# Mutating a nanobody against an anti-sigma factor antagonist

The surface this nanobody covers is mostly helical, with exposed hydrophobic side chains bordered by basic ones. It belongs to an anti-sigma factor antagonist from Bacteroidota, and the sequence shown may be a single domain of that protein.

Target: MINTEKRGRIEIVSLTESKLNALTAETFREEVTLLFSENNSRVIINLTGVDYIDSTGFGALLSLLRVAKNNYGMLKLCSPEEPVKKIFSTLHLDSIFEIYSNLDECLKSFS

Starting nanobody: QVQLQESGGGLEQAGDSLRLSCAASGLTSDDDEMGWFRQAPGKEREFVAYIISFVDFTYYTNSVKGRFTISRDNAKNTVYLQMNSLKPEDTAVYYCARARYIRLSTSAEDYDYWGQGTQVTVSS

A model of the two together, with the target as the first chain:
């Protein structure tokens, strides 16, 4: 469901699917949760290529944010495509997540 | 097991305020979305509001927006519905509900645990 790349102490997650929805969200949540098995984990979800997220998908992202906070870790998002970015705005979720326009900007935020 | 108990219902006049409480027990780390639904006589159960407990994120059906406020006291594991400017059309049995996972849902089918309901009656 996901691909991971490690840069220093940061895990960068990419989706192998273009949609985060009722069919994919639970597996995505379970796989990313494992990256927070240790305290102080730093995880970026790279949304490049994701063209659809429904309410179940956003629910999964919120659950992961809770996991990150409970483990004293960090969860950040980057590179949302325009349709997804609009839905974040419409649901007022862009005030809850740290969202960066690209991976490079997101990586710089961990200073 | 998760158990939900509503309280605070009663008879009010239009324009009055009322606060409902929902005490929850048996919670796990997976139980982050709580909501209120209501059912008027002869109608389907309809969504009122939900709250995501670890962030200040709330959502309301249009007919109550600006009049009702959902809130949570995490120390008491209790969710509230503050109902201001009550109208006769707010008359219903109000149910507290909890989803096992955050779903951002206004559909009753997506909520896994339910209280027994509390009656709110608003006279003109």
């Amino acid at each position: 469901m996901i691909n991971t790349e490690k840069r220093g102490r940061i895990e960068i997650v990419s989706l192998t699917e273009s949609k985060l929805n009722a069919l994919t969200a639970e597996t995505f949540r379970e796989e990313v949760t494992l990256l927070f098995s240790e305290n102080n984990s730093r995880v970026i979800i790279n949304l490049t290529g994701v063209d659809y997220i429904d309410s179940t998908g956003f629910g999964a992202l919120l659950s992961l944010l809770r996991v990150a906070k409970n483990n004293y870790g960090m969860l950040k998002l980057c590179s949302p495509e325009e349709p997804v970015k609009k839905i974040f705005s419409t649901l007022h979720l862009d005030s809850i997540f740290e969202i960066y326009s690209n991976l490079d900007e997101c990586l710089k935020s961990f200073s | 097991q998760v158990q939900l108990q509503e309280s605070g219902g009663g008879l009010e006049q239009a324009g009055d305020s009322l606060r409902l409480s929902c005490a929850a027990s048996g919670l796990t780390s997976d139980d982050d979305e709580m909501g209120w639904f209501r059912q008027a006589p002869g109608k389907e159960r309809e969504f009122v509001a939900y709250i995501i407990s670890f962030v200040d994120f709330t959502y309301y059906t249009n007919s109550v927006k600006g009049r009702f406020t959902i809130s949570r006291d995490n120390a008491k594991n209790t969710v509230y519905l503050q109902m201001n400017s009550l109208k006769p059309e707010d008359t219903a049995v109000y149910y507290c509900a909890r989803a096992r996972y955050i779903r951002l849902s206004t559909s009753a089918e997506d909520y896994d645990y339910w209280g027994q309901g509390t009656q709110v009656t608003v006279s003109s």

All structures and outcomes here are computed predictions, with none measured at the bench. Numbering is sequential along each chain, not an antibody scheme.

At the start, the nanobody's CDR1 lies against target Arg66, CDR2 covers Leu62, Leu65, Arg66, Leu93 and Ile96, and CDR3 reaches Arg29, Phe58, Gly59 and Leu62. Each mutant is compared with the template, meaning the best design so far. Mutations always refer to the nanobody.

## D32W/F57Y

D32W/F57Y scores below the starting design. In the template, CDR1's Asp32 forms a salt bridge with target Arg66, while CDR2's Phe57 rests on target Leu93 and Ile96. The mutant cannot be placed reliably. Losing the charge pair is a plausible cause, but the two effects cannot be separated.

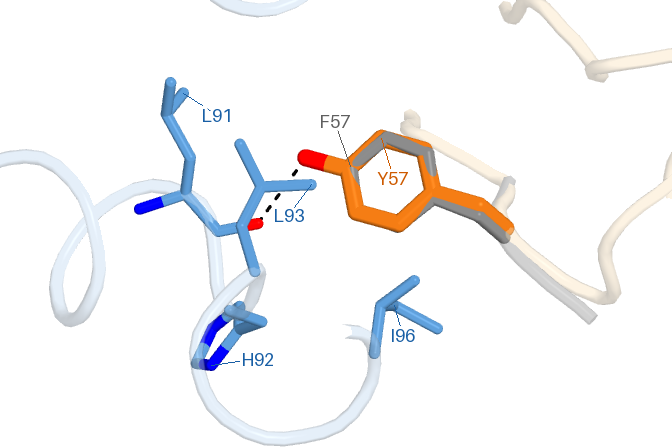
F57Y beside target Leu91, His92, Leu93 and Ile96, with the old side chain gray, the new one orange and target residues blue. Each close-up shows one of several predicted models, with close polar atoms joined by dashes; a bond that most other predictions lack is treated as absent in the text.

## D30N/I102V

D30N/I102V is computed to be strongly unfavorable, and its binding geometry is uncertain. Asp30 only grazes target Arg66, and CDR3's Ile102 covers target Gly59 and Leu62. Neutralizing an acid near arginine could hurt, as could shortening a hydrophobic contact.

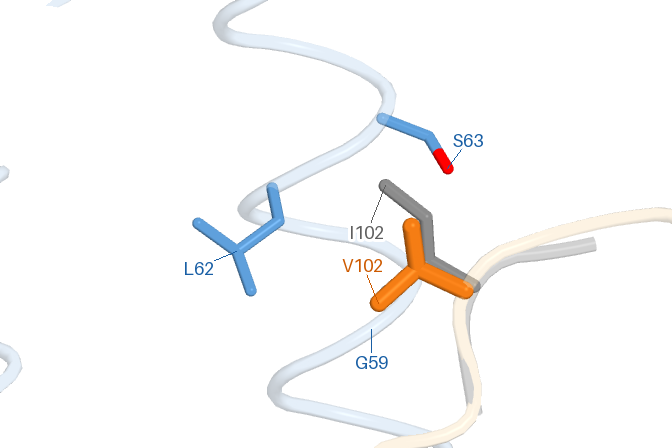
I102V near target Gly59, Leu62 and Ser63.

## R103Y/L104E

With R103Y/L104E, the score falls far below the template and no dependable pose emerges. Arg103 merely brushes target Ser55 and Thr56, whereas Leu104 sits on target Phe58 and Leu62. A carboxylate is a poor match for that greasy surface, so L104E is the likelier culprit.

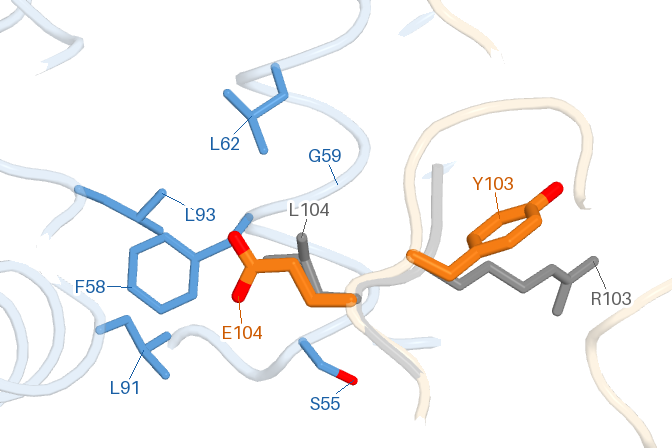
R103Y/L104E overlaid on the earlier design's pose, near target Ser55, Phe58, Leu62 and Leu91.

## D32S

D32S alone scores below the template, again without a trustworthy pose. Serine is short and neutral, so it cannot reproduce the salt bridge to target Arg66. This suggests that the starting design relies on an acid there.

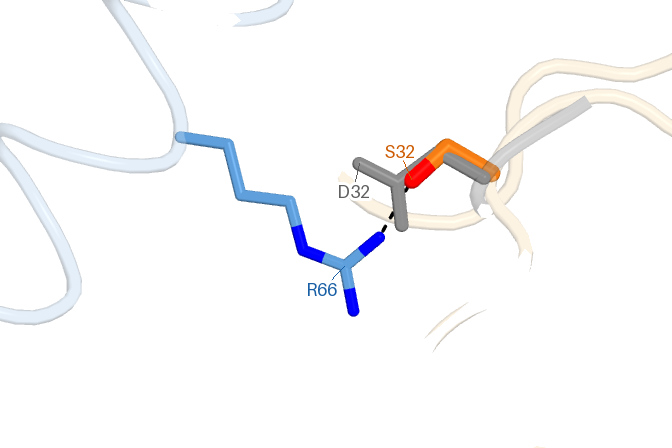
D32S next to target Arg66.

## V55F/I102P

V55F/I102P scores above the template and replaces it. Val55 in CDR2 reaches only target Ile96, but Phe55 spans Leu62, Leu65, Arg66 and Ile96. Pro102 keeps isoleucine's contact with target Leu62 and may stiffen CDR3. The ring's wider coverage is an appealing explanation, though the mutations are not separated.

The neighbors adjust too. Nanobody Asp32 leaves target Arg66, while Asp30 forms a salt bridge with it and Asp31 settles against it. Nanobody Phe54 trades target Leu65 for Lys69.

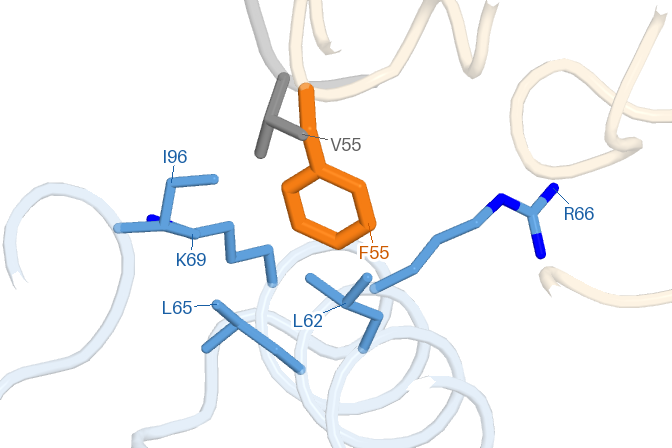
V55F among target Leu62, Leu65, Arg66, Lys69 and Ile96.

## F57Y

On its own, F57Y is computed to be strongly favorable, and it joins the template. The ring stays on target Leu93 and Ile96, and the added hydroxyl hydrogen-bonds to the backbone of target Leu91. That polar anchor, gained without giving up packing, probably explains the benefit. The earlier loss with D32W/F57Y may therefore reflect the partner mutation or the different background.

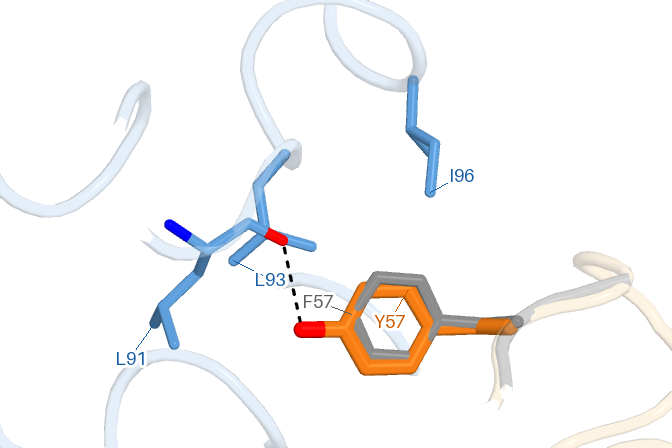
F57Y with target Leu91, Leu93 and Ile96.

## L104I

L104I lands far below the template. Isoleucine retains leucine's contacts with target Phe58 and Leu62 and adds Leu91 and Leu93. However, nanobody Tyr101 loses target Arg29, and Ser29 loses its hydrogen bond to target Arg66. Branching nearer the backbone may shift the loop, so touching more residues need not mean a better fit.

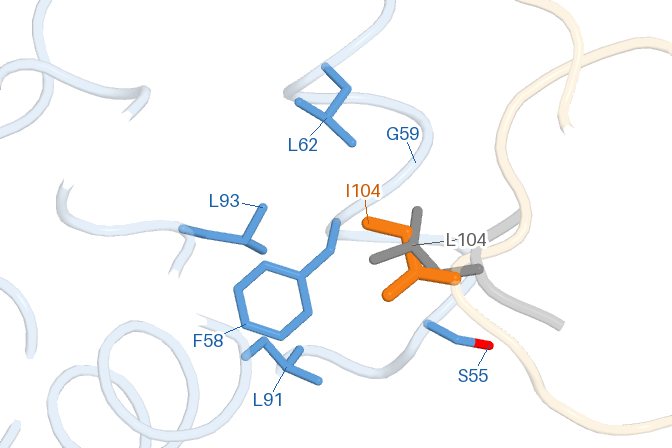
L104I near target Phe58, Leu62, Leu91 and Leu93.

## D31K/F55V

The D31K/F55V mutant is computed to be highly unfavorable. Lys31 still lies against target Arg66, but like charges replace Asp31's salt bridge. Val55 keeps target Leu62 and Ile96 while giving up Leu65 and Arg66, and nanobody Phe54 loses target Lys69. Either mutation could account for the drop.

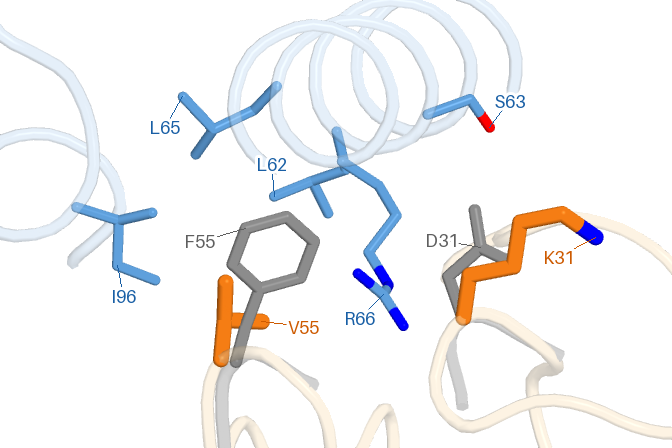
D31K/F55V near target Leu62, Leu65, Arg66 and Ile96.

## F54W/P102Y

F54W/P102Y scores below the template. Trp54 keeps Phe54's contact with target Arg66 but loses Lys69. Tyr102 covers target Gly59 and Leu62, as proline does, and adds Ser63. Nanobody Asp31 gains a hydrogen bond to target Ser63, while Tyr101 comes away from target Arg29. The extra bulk seems to rearrange the interface without improving it.

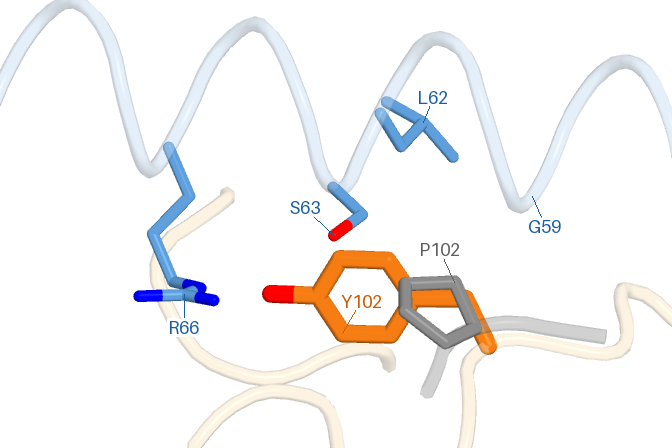
P102Y with target Gly59, Leu62, Ser63 and Arg66.

## F55Y/Y101V

Combining F55Y and Y101V drops the score far below the template and leaves the pose unresolved. Phe55 occupies a largely nonpolar patch where a hydroxyl may lack a partner. In CDR3, valine cannot reproduce Tyr101's hydrogen bond to target Arg29. Both are possible liabilities.

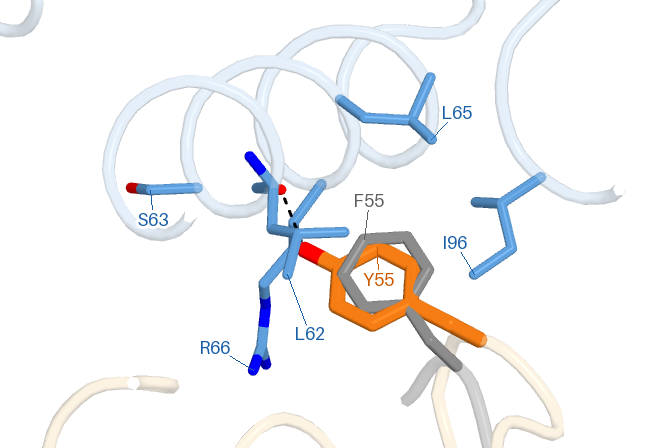
F55Y near target Leu62, Leu65, Arg66 and Ile96.

## D31K/Y57W

D31K/Y57W is computed to be very unfavorable, with no reliable placement on the target. Lysine removes the acid that pairs with target Arg66. Tryptophan is bulkier than Tyr57 and lacks the hydroxyl that reaches the target's Leu91 backbone, so two polar anchors are probably lost together.

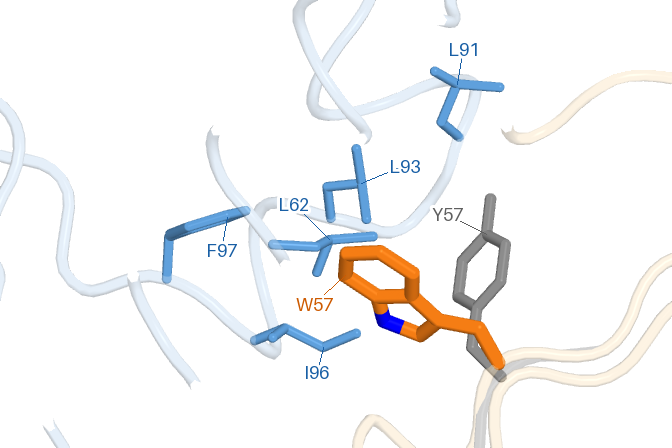
Y57W superimposed on the earlier design's pose, near target Leu91, Leu93, Ile96 and Phe97.

## D30Q/P102V

The score for D30Q/P102V is far below the template's. Gln30 touches and hydrogen-bonds to target Arg66, but cannot keep Asp30's salt bridge. Val102 retains target Gly59 and loses Leu62. Neutral hydrogen bonds may be a poor substitute for charge, although the CDR3 mutation could also be responsible.

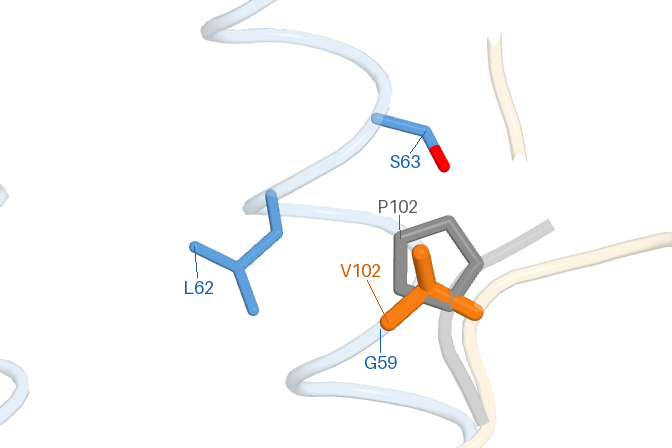
P102V beside target Gly59, Leu62 and Ser63.

## D31Y

D31Y by itself scores far below the template. The nanobody adopts a different pose, with Tyr31 against target Leu91 instead of Arg66. This suggests that Asp31 and its salt bridge help set the orientation of the whole binder.

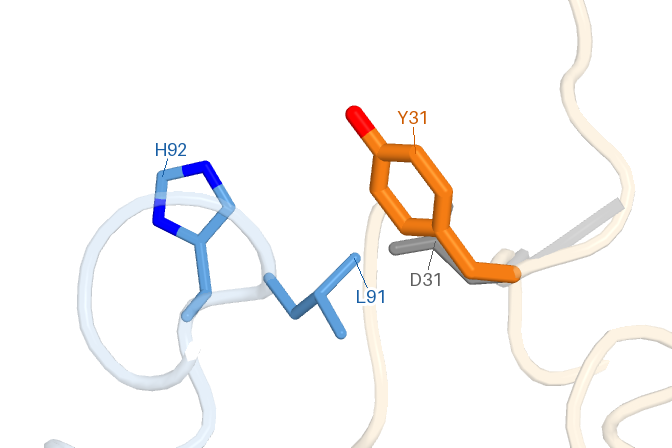
D31Y near target Leu91 and His92, with the old binder overlaid on the new pose.

## S29W/D30W

S29W/D30W is computed to be unfavorable. Ser29's hydrogen bond to target Arg66 disappears, and Trp29 finds no lasting contact. Trp30 lies against Arg66 and makes a backbone hydrogen bond, but the salt bridge is gone. The large rings apparently do not repay the lost polar interactions.

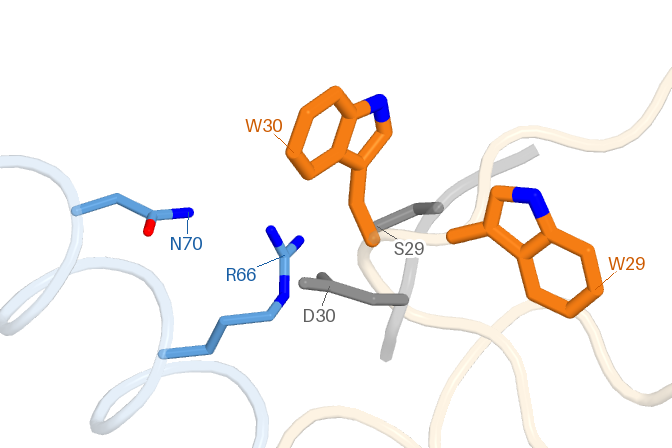
S29W/D30W near target Arg66 and Asn70.

## D31Y/F55L

Pairing D31Y with F55L gives a score far below the template and no well-defined pose. The Asp31 salt bridge to target Arg66 is removed, along with the ring that spans target Leu62, Leu65 and Ile96. Since D31Y is already costly alone, this says little about leucine at 55.

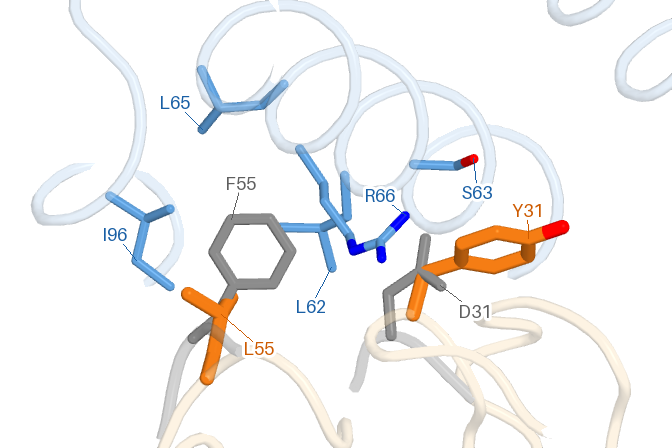
D31Y/F55L laid onto the earlier design's pose, near target Leu62, Leu65, Arg66 and Ile96.

## Y57R/L104R

Y57R/L104R is computed to be heavily unfavorable, and the pose changes. Tyr57 and Leu104 cover hydrophobic target residues, whereas both arginines form salt bridges with target Asp94. Arg57 also hydrogen-bonds to target His92 and the Ser89 backbone. These polar contacts apparently cannot make up for leaving the original fit.

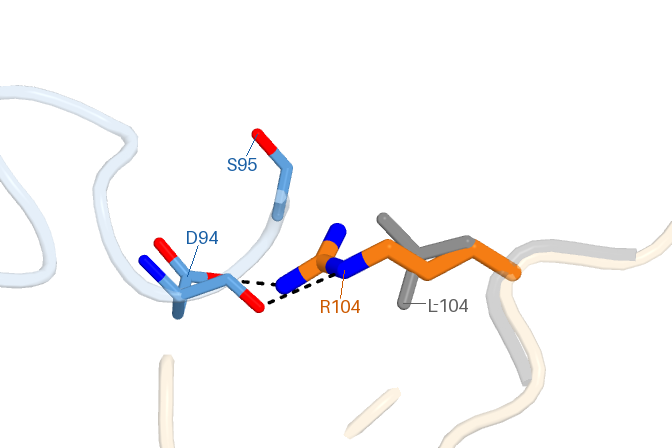
L104R with target Asp94 and Ser95, with the old binder overlaid on the new pose.

## D31S

The single mutation D31S scores far below the template. Ser31 still touches target Arg66 and hydrogen-bonds to it, but the salt bridge is lost, as is nanobody Tyr101's hydrogen bond to target Arg29. With both small and large neutral replacements costly, the negative charge is probably what matters at 31.

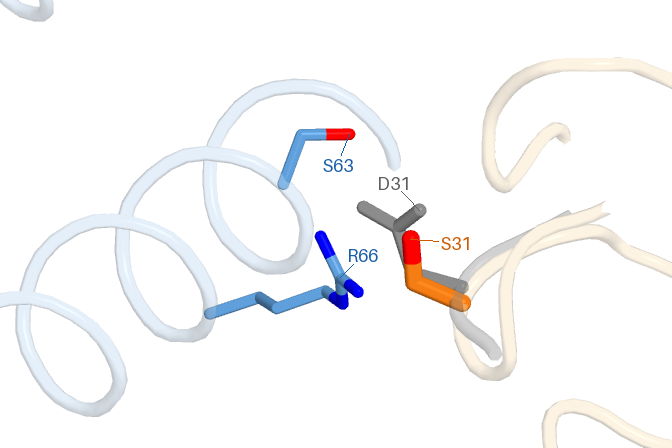
D31S beside target Ser63 and Arg66.

## I52V/R103K

I52V/R103K scores above the template and is carried forward. Residue 52 in CDR2 only skims target Leu62 either way, and Lys103 keeps arginine's backbone hydrogen bond to target Ser55. These unchanged contacts do not explain the gain.

Elsewhere, nanobody Asp31 gains a hydrogen bond to target Ser63, and Phe55 reaches target Lys69, which hints at a subtle reseating. Pro102 loses target Leu62. The hydrogen bonds from nanobody Ser29 to target Arg66 and from Tyr101 to target Arg29 also go, so their loss alone is unlikely to explain earlier drops.

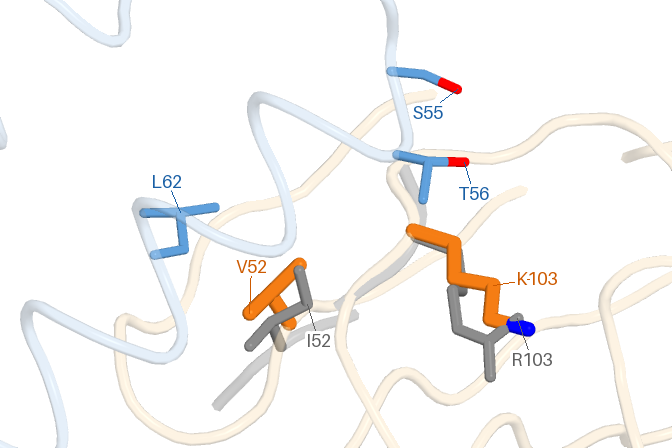
I52V/R103K near target Ser55, Thr56 and Leu62.

## D31S/F55I

D31S/F55I is computed to be strongly unfavorable. Ser31 hardly reaches target Arg66, giving up the salt bridge and the hydrogen bond to target Ser63. Ile55 keeps target Leu62 and Ile96 but loses Leu65, Arg66 and Lys69. Added hydrophobic contacts from nanobody Pro102 and Leu104 do not appear to compensate.

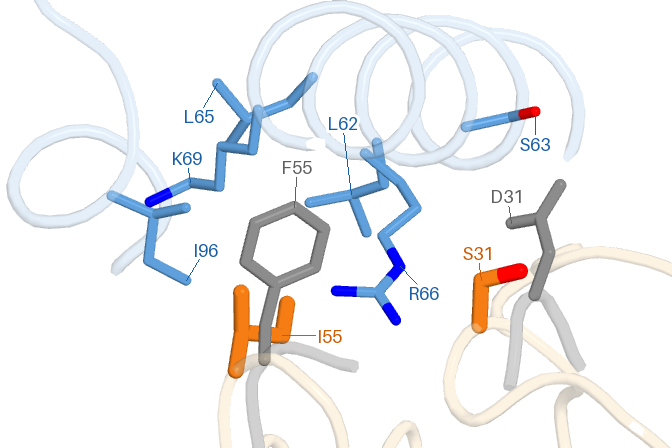
D31S/F55I near target Leu62, Ser63, Leu65, Arg66, Lys69 and Ile96.

## What this target wants from a binder

The best design carries I52V/V55F/F57Y/I102P/R103K. It scores far above the start, and its interface is predicted with confidence.

Final nanobody: QVQLQESGGGLEQAGDSLRLSCAASGLTSDDDEMGWFRQAPGKEREFVAYIVSFFDYTYYTNSVKGRFTISRDNAKNTVYLQMNSLKPEDTAVYYCARARYPKLSTSAEDYDYWGQGTQVTVSS

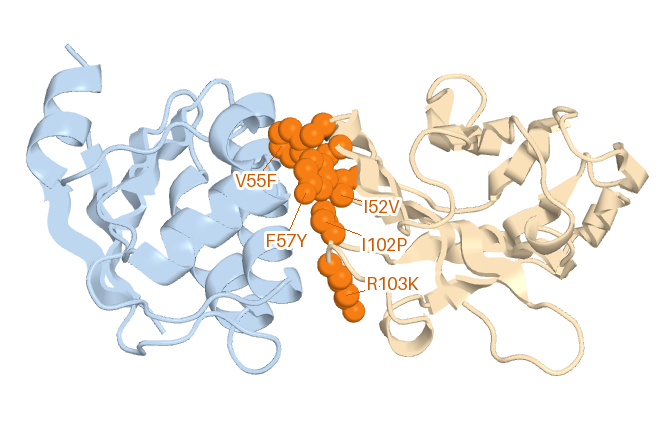
The final complex, with the target pale blue, the nanobody pale orange and side chains that differ from the start as orange spheres.

The predictions favor acids in CDR1 facing target Arg66. Asp31 has the clearest support, and Asp30 forms a salt bridge there too, though it is only replaced alongside other mutations.

In CDR2, they favor Tyr57, whose ring covers target Leu91, Leu93 and Ile96 while its hydroxyl bonds to the Leu91 backbone. Phe55 spreads across target Leu62, Leu65, Arg66, Lys69 and Ile96, with Phe54 beside it on Arg66 and Lys69. Smaller branched residues at 55 cover less, although no mutant isolates that position.

In CDR3, the preferred arrangement has Leu104 on target Leu62, where even isoleucine scores much lower. Pro102 sits over target Gly59, Tyr101 against Arg29, and the Lys103 backbone by Ser55. Pro102, Lys103 and CDR2's Val52 are supported only as members of pairs.

The predictions argue against neutral or positive residues at 31, charges on the hydrophobic patch at 57 and 104, and bulk that adds contacts at the cost of these anchors.